# Side-chain swaps in a minibinder against a bacterial deaminase-reductase domain protein

The target was a bacterial bifunctional deaminase-reductase C-terminal domain-containing protein from Actinomycetota.

Target sequence: MGQIVFDTATTLNGWIADENNSLAWLFAVDQGGLPESGLVPTEATVMVEGSTTYQWVIETESILDHPEKWQQFYGDKPTFVFTTRELPVPAGADVRFVSGSVLDVLPTIEEAAGAGDIWVVGGGDLAGQFLDAGALDEIRLSVAPVALAGGAPLLPRCIGADRLRLVSAAAHGQFARLVYTVTSPE

Starting binder sequence: GKKLSKKEKEEGRAAAEFLQLIFFPALALGIEAQEFLEKNKGKDVDLDEVEKYYLKELKNLKDSAEKVFDSDAMKKFFDRREKLLKELFKKYKQ

Backbone model:
């Protein structure tokens, strides 16, 4: 069985967007030469995201009118979207709407993933719900050499050291690549 | 200070998540191109056509990012990725 992973970039002080909802900070990181393969996010067979991200992407990129763009961003992967609403589906996209708690939905997501990994794209609140349910196996961070005074938080949860174990820490260009395993609450 | 509404904060989070789906694939193009070039070193491959393919893929990602926001940092990022790809192919054409 694969891993359920939250894999994302962050500032060193825990923000994923600035106060203007911009990622200019991420694009400003000077990689110089080619990045090392360890920096590229986890390959997964299934993606999971919230309805706000789903709707925002299909509207911003006009995907209903240009359904080939779905493949560009999500590939052939089943993509589970947490929502109770009926939302449009781009032609040819494997989008699966689910609702309820993480634990209620998890068997369906795991069946679709088979032996592959499951990537919780986010937001941080959805990743936190997987964490609260004991359903998140790893947190993988690409930590940029940037600090922000505020913005969108990486993971809006309190998580004690008894739940996180550092497995890997390495420099990949200007990023610190960190991998933590997550233990289930007792 | 400036206070964003709950909706504006959620939209910023969505934009941030989406731009990572552009940023990291754009980095990956360089890795993919290098791996292709190493595997095909000395073989009869049209490197000009392969270079055009990777530059087109990079431009598609740039065009998508520009729909989200416009910043000097983003423009410089894509210029560096393009320069890297061109230098990589120049090295293997020698």

All structures and binding effects described here were computed predictions, not measurements.

## 1. F78L

F78L was strongly disfavored by the calculation. Phe78, in the binder's third helix, had rested against target Phe27, whereas leucine found no lasting partner. Contacts also shifted along helix 1, where binder Gln20 and Phe24 lost their packing against target Ala9. The smaller side chain probably could not fill the space beside Phe27, letting the binder settle differently.

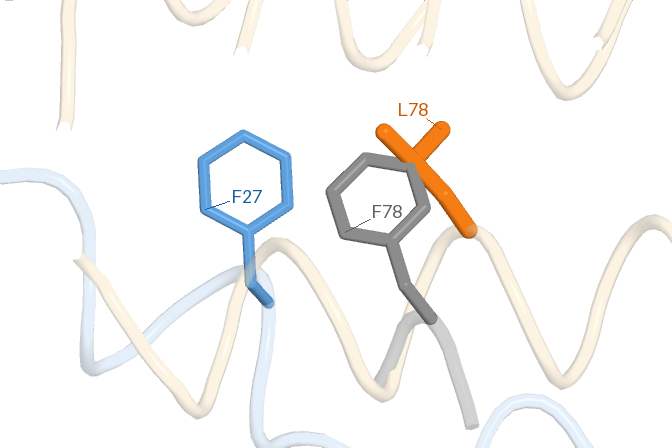
F78L beside target Phe27, with the old side chain in gray, the new one in orange and the target in blue. Dashes in these pictures mark polar contacts in a single prediction; the text counts only contacts that most of the models share.

## 2. F24H/Q34V/F77W

Predicted binding was essentially unchanged by F24H/Q34V/F77W. In helix 1, His24 gave up phenylalanine's contacts with target Ala9 and Leu39 but hydrogen-bonded to Asp7 and reached Trp119, while Val34 only grazed target Leu34. In helix 3, Trp77 kept target Phe27 and added Gln31. Gains and losses may have cancelled, and none of the swaps was kept.

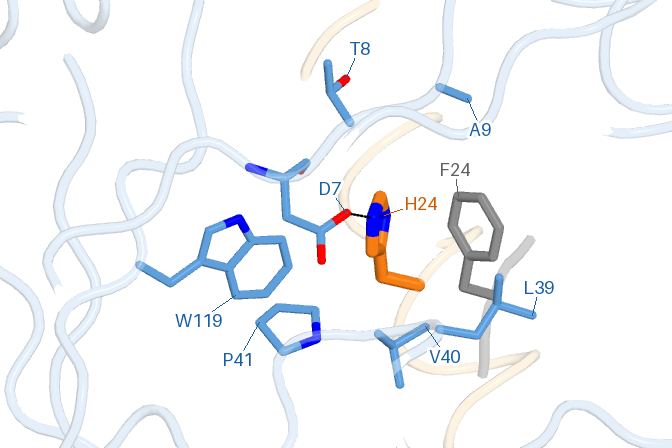
F24H among target Asp7, Thr8, Ala9, Leu39, Val40, Pro41 and Trp119.

## 3. A16R

The A16R mutant underperformed in silico and was dropped. Ala16 in helix 1 had sat against target Ile16 and Leu23. Arginine kept both, reached Ala17 and Ala152, and hydrogen-bonded to Asn21, so its contacts alone did not explain the result. Fitting a long, charged side chain into a largely nonpolar spot may have cost more than it returned.

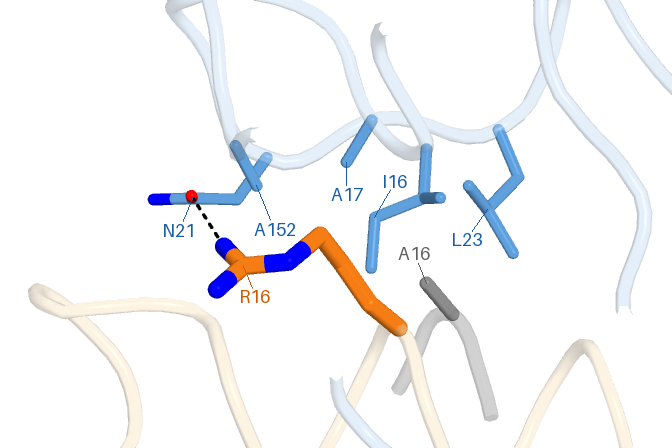
A16R with target Ile16, Ala17, Asn21, Leu23 and Ala152.

## 4. A14R/Q20V/Q34M

A14R/Q20V/Q34M was far less likely to bind, by the model. This mutant could not be placed reliably on the target, leaving no new contacts to interpret. In the parent sequence, Ala14 had nestled against target Thr52, Thr53 and Trp56, Gln20 had hydrogen-bonded to target Thr8 and Ala9, and Gln34 had touched target Leu34. Crowding by Arg14 was a plausible cause, but the swap was never tested alone.

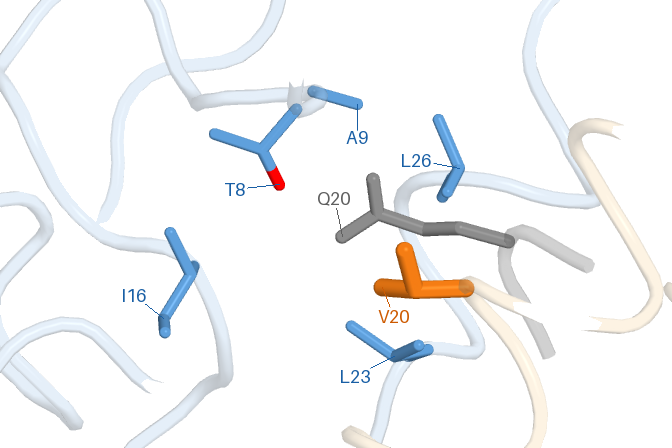
Q20V with target Thr8, Ala9, Ile16, Leu23 and Leu26.

## 5. P25L

With P25L, the modelled interaction got stronger. Pro25 in helix 1 had made no consistent contact, while leucine reached the ring of target Phe73. Binder Gln20 also gained a hydrogen bond to the backbone of target Ile16. Proline lacks the amide hydrogen used in helical hydrogen bonding, so leucine may have steadied the helix as well as adding nonpolar contact. This mutant became the parent sequence.

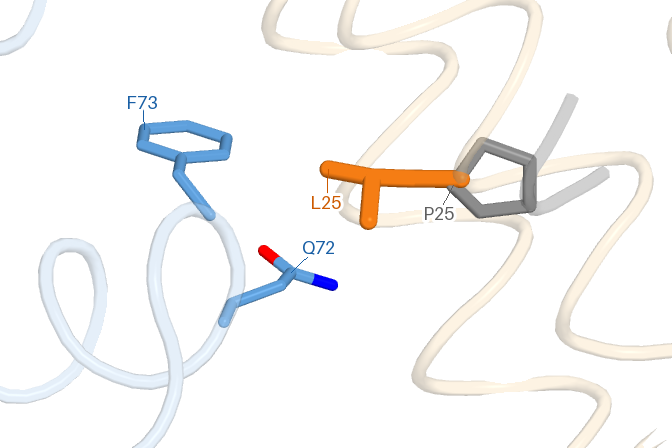
P25L next to target Gln72 and Phe73.

## 6. R80K

The calculation was indifferent to R80K, which was not kept. In the parent sequence, Arg80 of helix 3 only brushed target Gln31. Lysine formed a salt bridge with target Asp30 and a hydrogen bond to the Gly32 backbone. Such polar contacts compete with water, which may be why they brought no clear benefit.

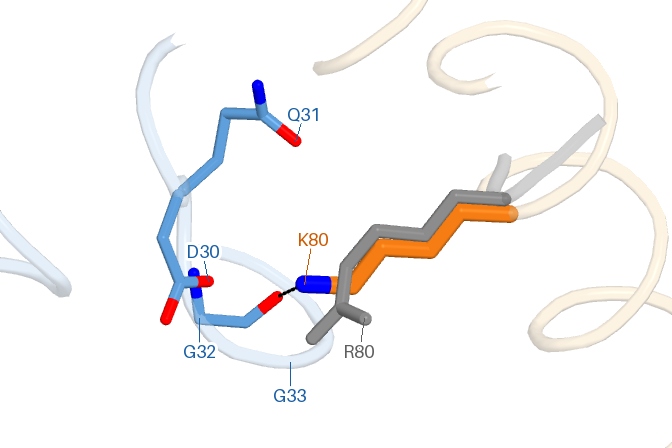
R80K near target Asp30, Gln31, Gly32 and Gly33.

## 7. Q20T

Q20T left predicted binding about the same. Binder Gln20 had hydrogen-bonded to target Thr8 and the backbones of Ala9 and Ile16, a site the shorter threonine hardly reached. Elsewhere, binder Arg80 gained hydrogen bonds to the backbones of target Phe27 and Val29, perhaps offsetting the loss. The parent sequence kept glutamine.

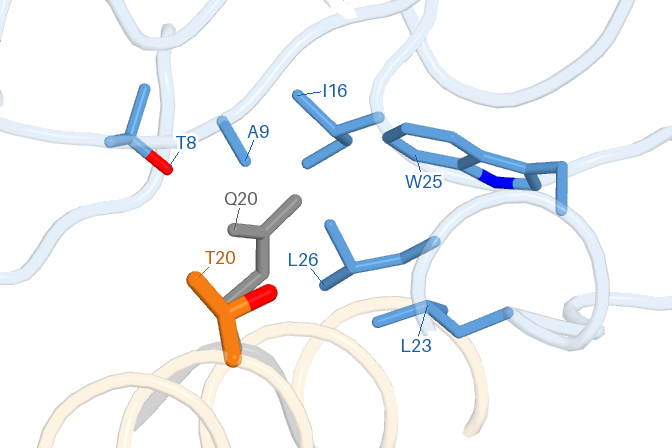
Q20T among target Thr8, Ala9, Ile16, Leu23, Trp25 and Leu26.

## 8. E17S

In silico, E17S performed on a par with the parent sequence and was not adopted. Glu17 in helix 1 had hydrogen-bonded to target Thr53 and the Gly123 backbone, while serine made only glancing contact there. Glutamate's bonds may have done little more than repay the cost of stripping water from its charge.

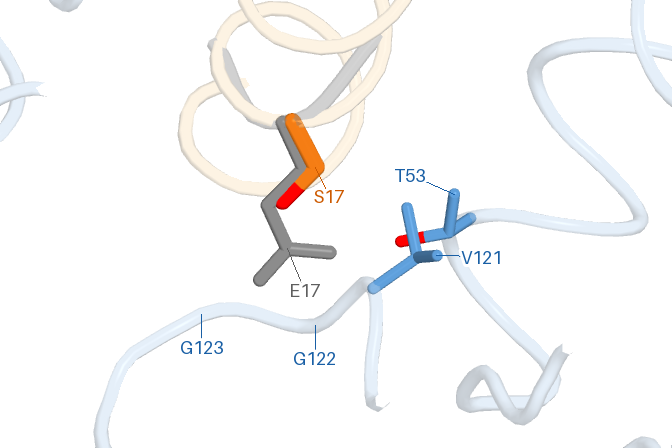
E17S beside target Thr53, Val121, Gly122 and Gly123.

## 9. A15W/L25M/L88G

Predicted binding was reduced by A15W/L25M/L88G. Trp15 kept alanine's contact with target Trp56 and added Asn21, and Met25 kept target Phe73 and added Gln72. In helix 3, Gly88 lost leucine's contact with target Leu34. That loss, glycine's tendency to loosen helices, or the bulk of tryptophan could each have contributed, and their effects could not be separated.

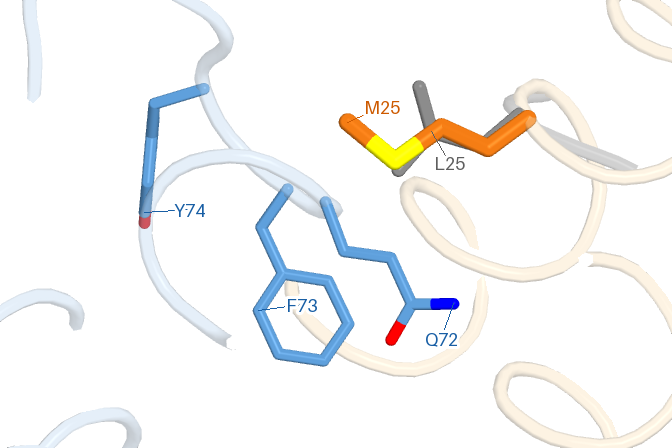
L25M with target Gln72, Phe73 and Tyr74.

## 10. L19V

L19V outperformed the parent sequence in silico and was carried forward alongside P25L. Leu19 in helix 1 had touched only target Leu23, whereas valine met both Leu23 and Phe27. Binder Arg13 also gained hydrogen bonds to the backbones of target Pro153 and Leu154. The more compact side chain may have let the helix seat better against this nonpolar patch.

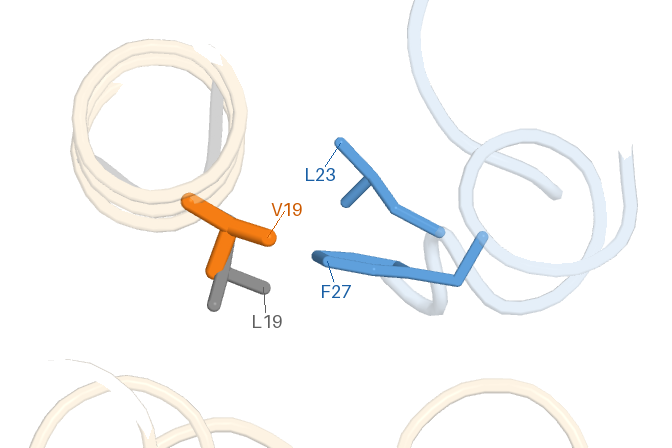
L19V against target Leu23 and Phe27.

## 11. V19R

The modelled interaction got weaker with V19R. Arginine stayed against target Leu23 and hydrogen-bonded to the Asn21 backbone, but it lost target Phe27, as did binder Phe69. A charged group probably suited this hydrophobic cluster less well than valine, which remained in the parent sequence.

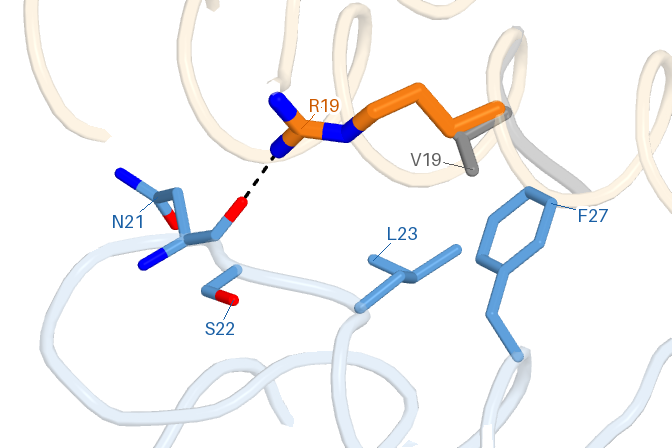
V19R with target Asn21, Ser22, Leu23 and Phe27.

## 12. F69Y

F69Y was disfavored by the calculation and set aside. Phe69, in the binder loop between helices 2 and 3, had covered target Ser22, Leu23, Ala24 and Phe27. Tyrosine gained a hydrogen bond to the Leu23 backbone but lost Ala24 and Phe27, and binder Arg13 and Gln20 lost hydrogen bonds to the target backbone. Accommodating the extra hydroxyl may have pushed the ring out of position.

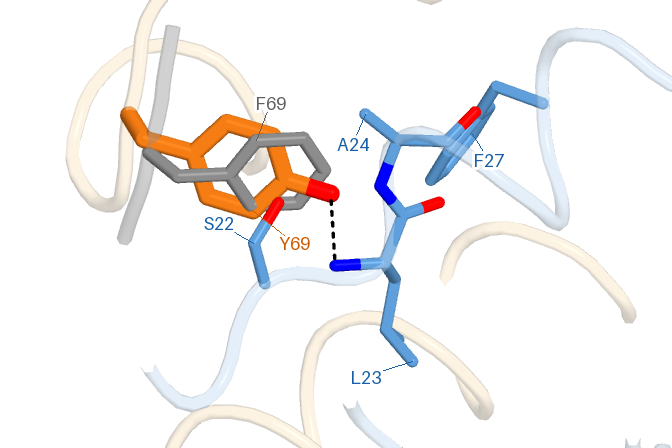
F69Y beside target Ser22, Leu23, Ala24 and Phe27.

## 13. R13E/L25P/R80K

By the model, R13E/L25P/R80K was less likely to bind. In helix 1, Glu13 lacked arginine's hydrogen bonds to the backbones of target Pro153 and Leu154, and Pro25 gave up target Phe73. Lys80 again paired with target Asp30. Since R80K alone had been neutral and leucine had beaten proline at position 25, the returning proline was a likely contributor, while the effect of R13E stayed unresolved.

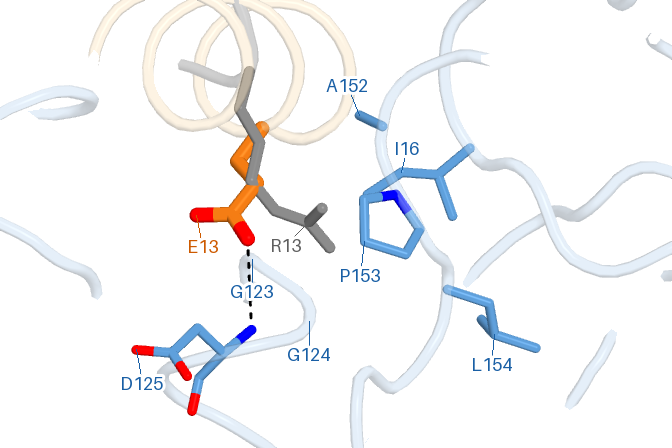
R13E near target Ile16, Gly123, Asp125, Ala152, Pro153 and Leu154.

## 14. V19L/F69E/R81Q

Predicted binding improved with V19L/F69E/R81Q, which became the parent sequence. Glu69 left target Phe27 but hydrogen-bonded to Ser22 and the backbones of Leu23 and Ala24. In helix 3, Gln81 hydrogen-bonded to target Gln31, where arginine had only skimmed the loop from Gly32 to Pro35. The restored Leu19 touched target Leu23 alone.

A carboxylate is well suited to accepting hydrogen bonds from a loop's backbone amides, and glutamate kept the Ala24 contact that tyrosine had lost. That might explain the gain, although no single swap could be credited.

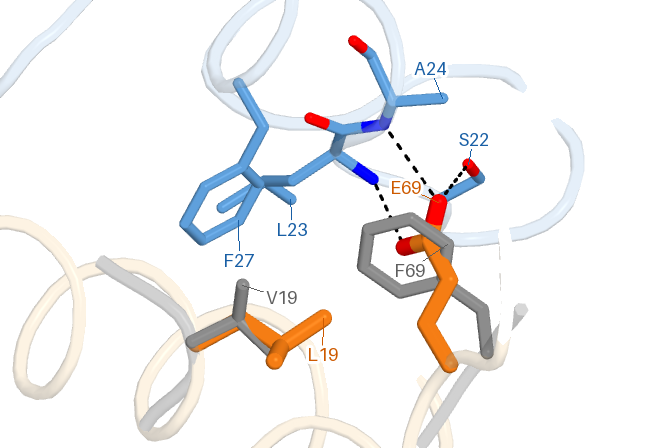
F69E and V19L with target Ser22, Leu23, Ala24 and Phe27.

## 15. F24R

F24R was neither favored nor disfavored by the calculation. Binder Phe24 had lain against target Asp7, Thr8, Val40, Pro41 and Trp119. Arginine lost Pro41 but kept Val40 and Trp119, and it hydrogen-bonded to Thr8 and the Asp7 backbone. This partly polar pocket apparently accepted hydrogen bonds in exchange for some ring contact. Phenylalanine was retained.

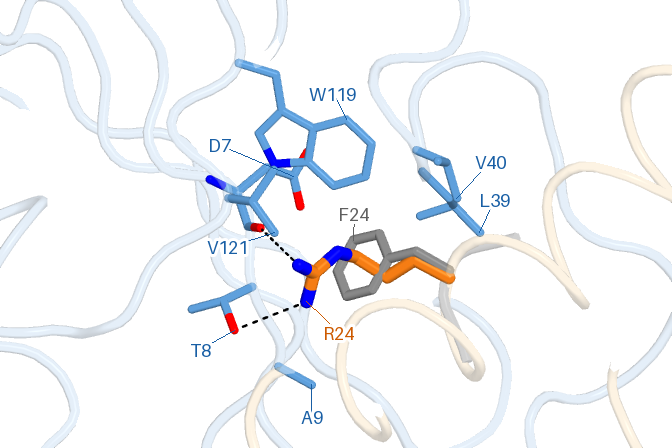
F24R among target Asp7, Thr8, Ala9, Leu39, Val40, Trp119 and Val121.

## 16. F24H/E57F/R80F

The modelled interaction held roughly steady with F24H/E57F/R80F, and the parent sequence stayed as it was. His24 kept target Thr8, Val40 and Trp119, trading Asp7 and Pro41 for Ala9. In helix 2, Phe57 leaned on target Gln72, to which the Glu57 backbone had hydrogen-bonded. Phe80 exchanged arginine's hydrogen bonds to the backbones of target Phe27 and Val29 for contact with Gln31 and Gly32. The result fitted the earlier tolerance at positions 24 and 80, though opposing effects could have cancelled.

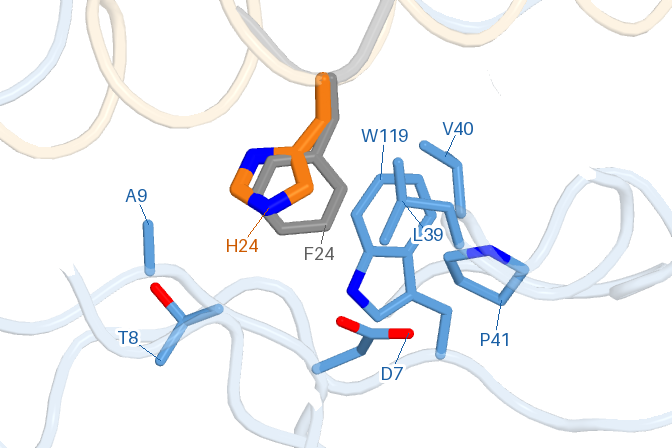
F24H surrounded by target Asp7, Thr8, Ala9, Leu39, Val40, Pro41 and Trp119.

## What the predictions favor for this target

The best design overall was mutant 14, which far outperformed the start in silico and had a confidently modelled interface. With position 19 back at leucine, it differed from the start by P25L/F69E/R81Q.

Final binder sequence: GKKLSKKEKEEGRAAAEFLQLIFFLALALGIEAQEFLEKNKGKDVDLDEVEKYYLKELKNLKDSAEKVEDSDAMKKFFDRQEKLLKELFKKYKQ

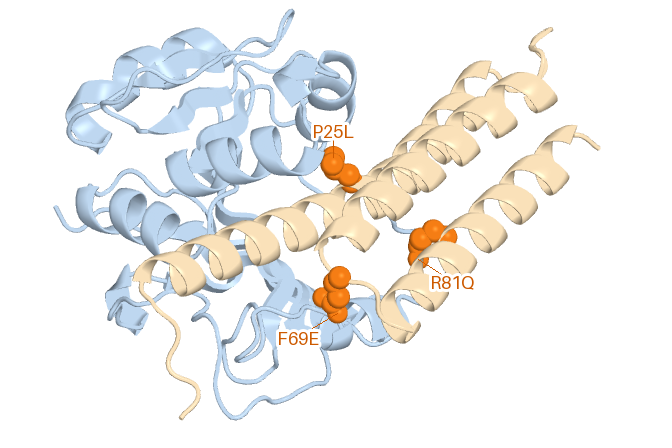
The final complex, with the target in pale blue, the binder in pale orange and the side chains that differ from the start as orange spheres.

The predictions favor a largely hydrophobic face on helix 1. Binder Phe18 met target Trp56 and Phe73, binder Leu21 met Tyr74 and Trp119, and binder Phe23 met Leu26, Phe27 and Phe175, although these positions were never varied. The swaps support leucine at binder position 25, against target Phe73, and an aliphatic residue at 19, against target Leu23, with valine ahead in the direct comparison. In helix 3, where Met74 and Phe77 covered target Phe27, the calculation strongly prefers phenylalanine to leucine at 78, at least in the starting design.

Among polar contacts, the model favors Glu69 facing the target's Ser22 to Ala24 loop and Gln81 facing target Gln31, judged only in combination with Leu19. Binder positions 17, 20, 24 and 80 appear more forgiving, as hydrogen bonds came and went there with little change in predicted binding.

The predictions argue against proline at binder position 25, arginine at 16 or 19, and tyrosine at 69. More tentatively, because the evidence came from combined swaps, they favor keeping Ala14 and Ala15 small beside target Trp56 and retaining Arg13 and Leu88.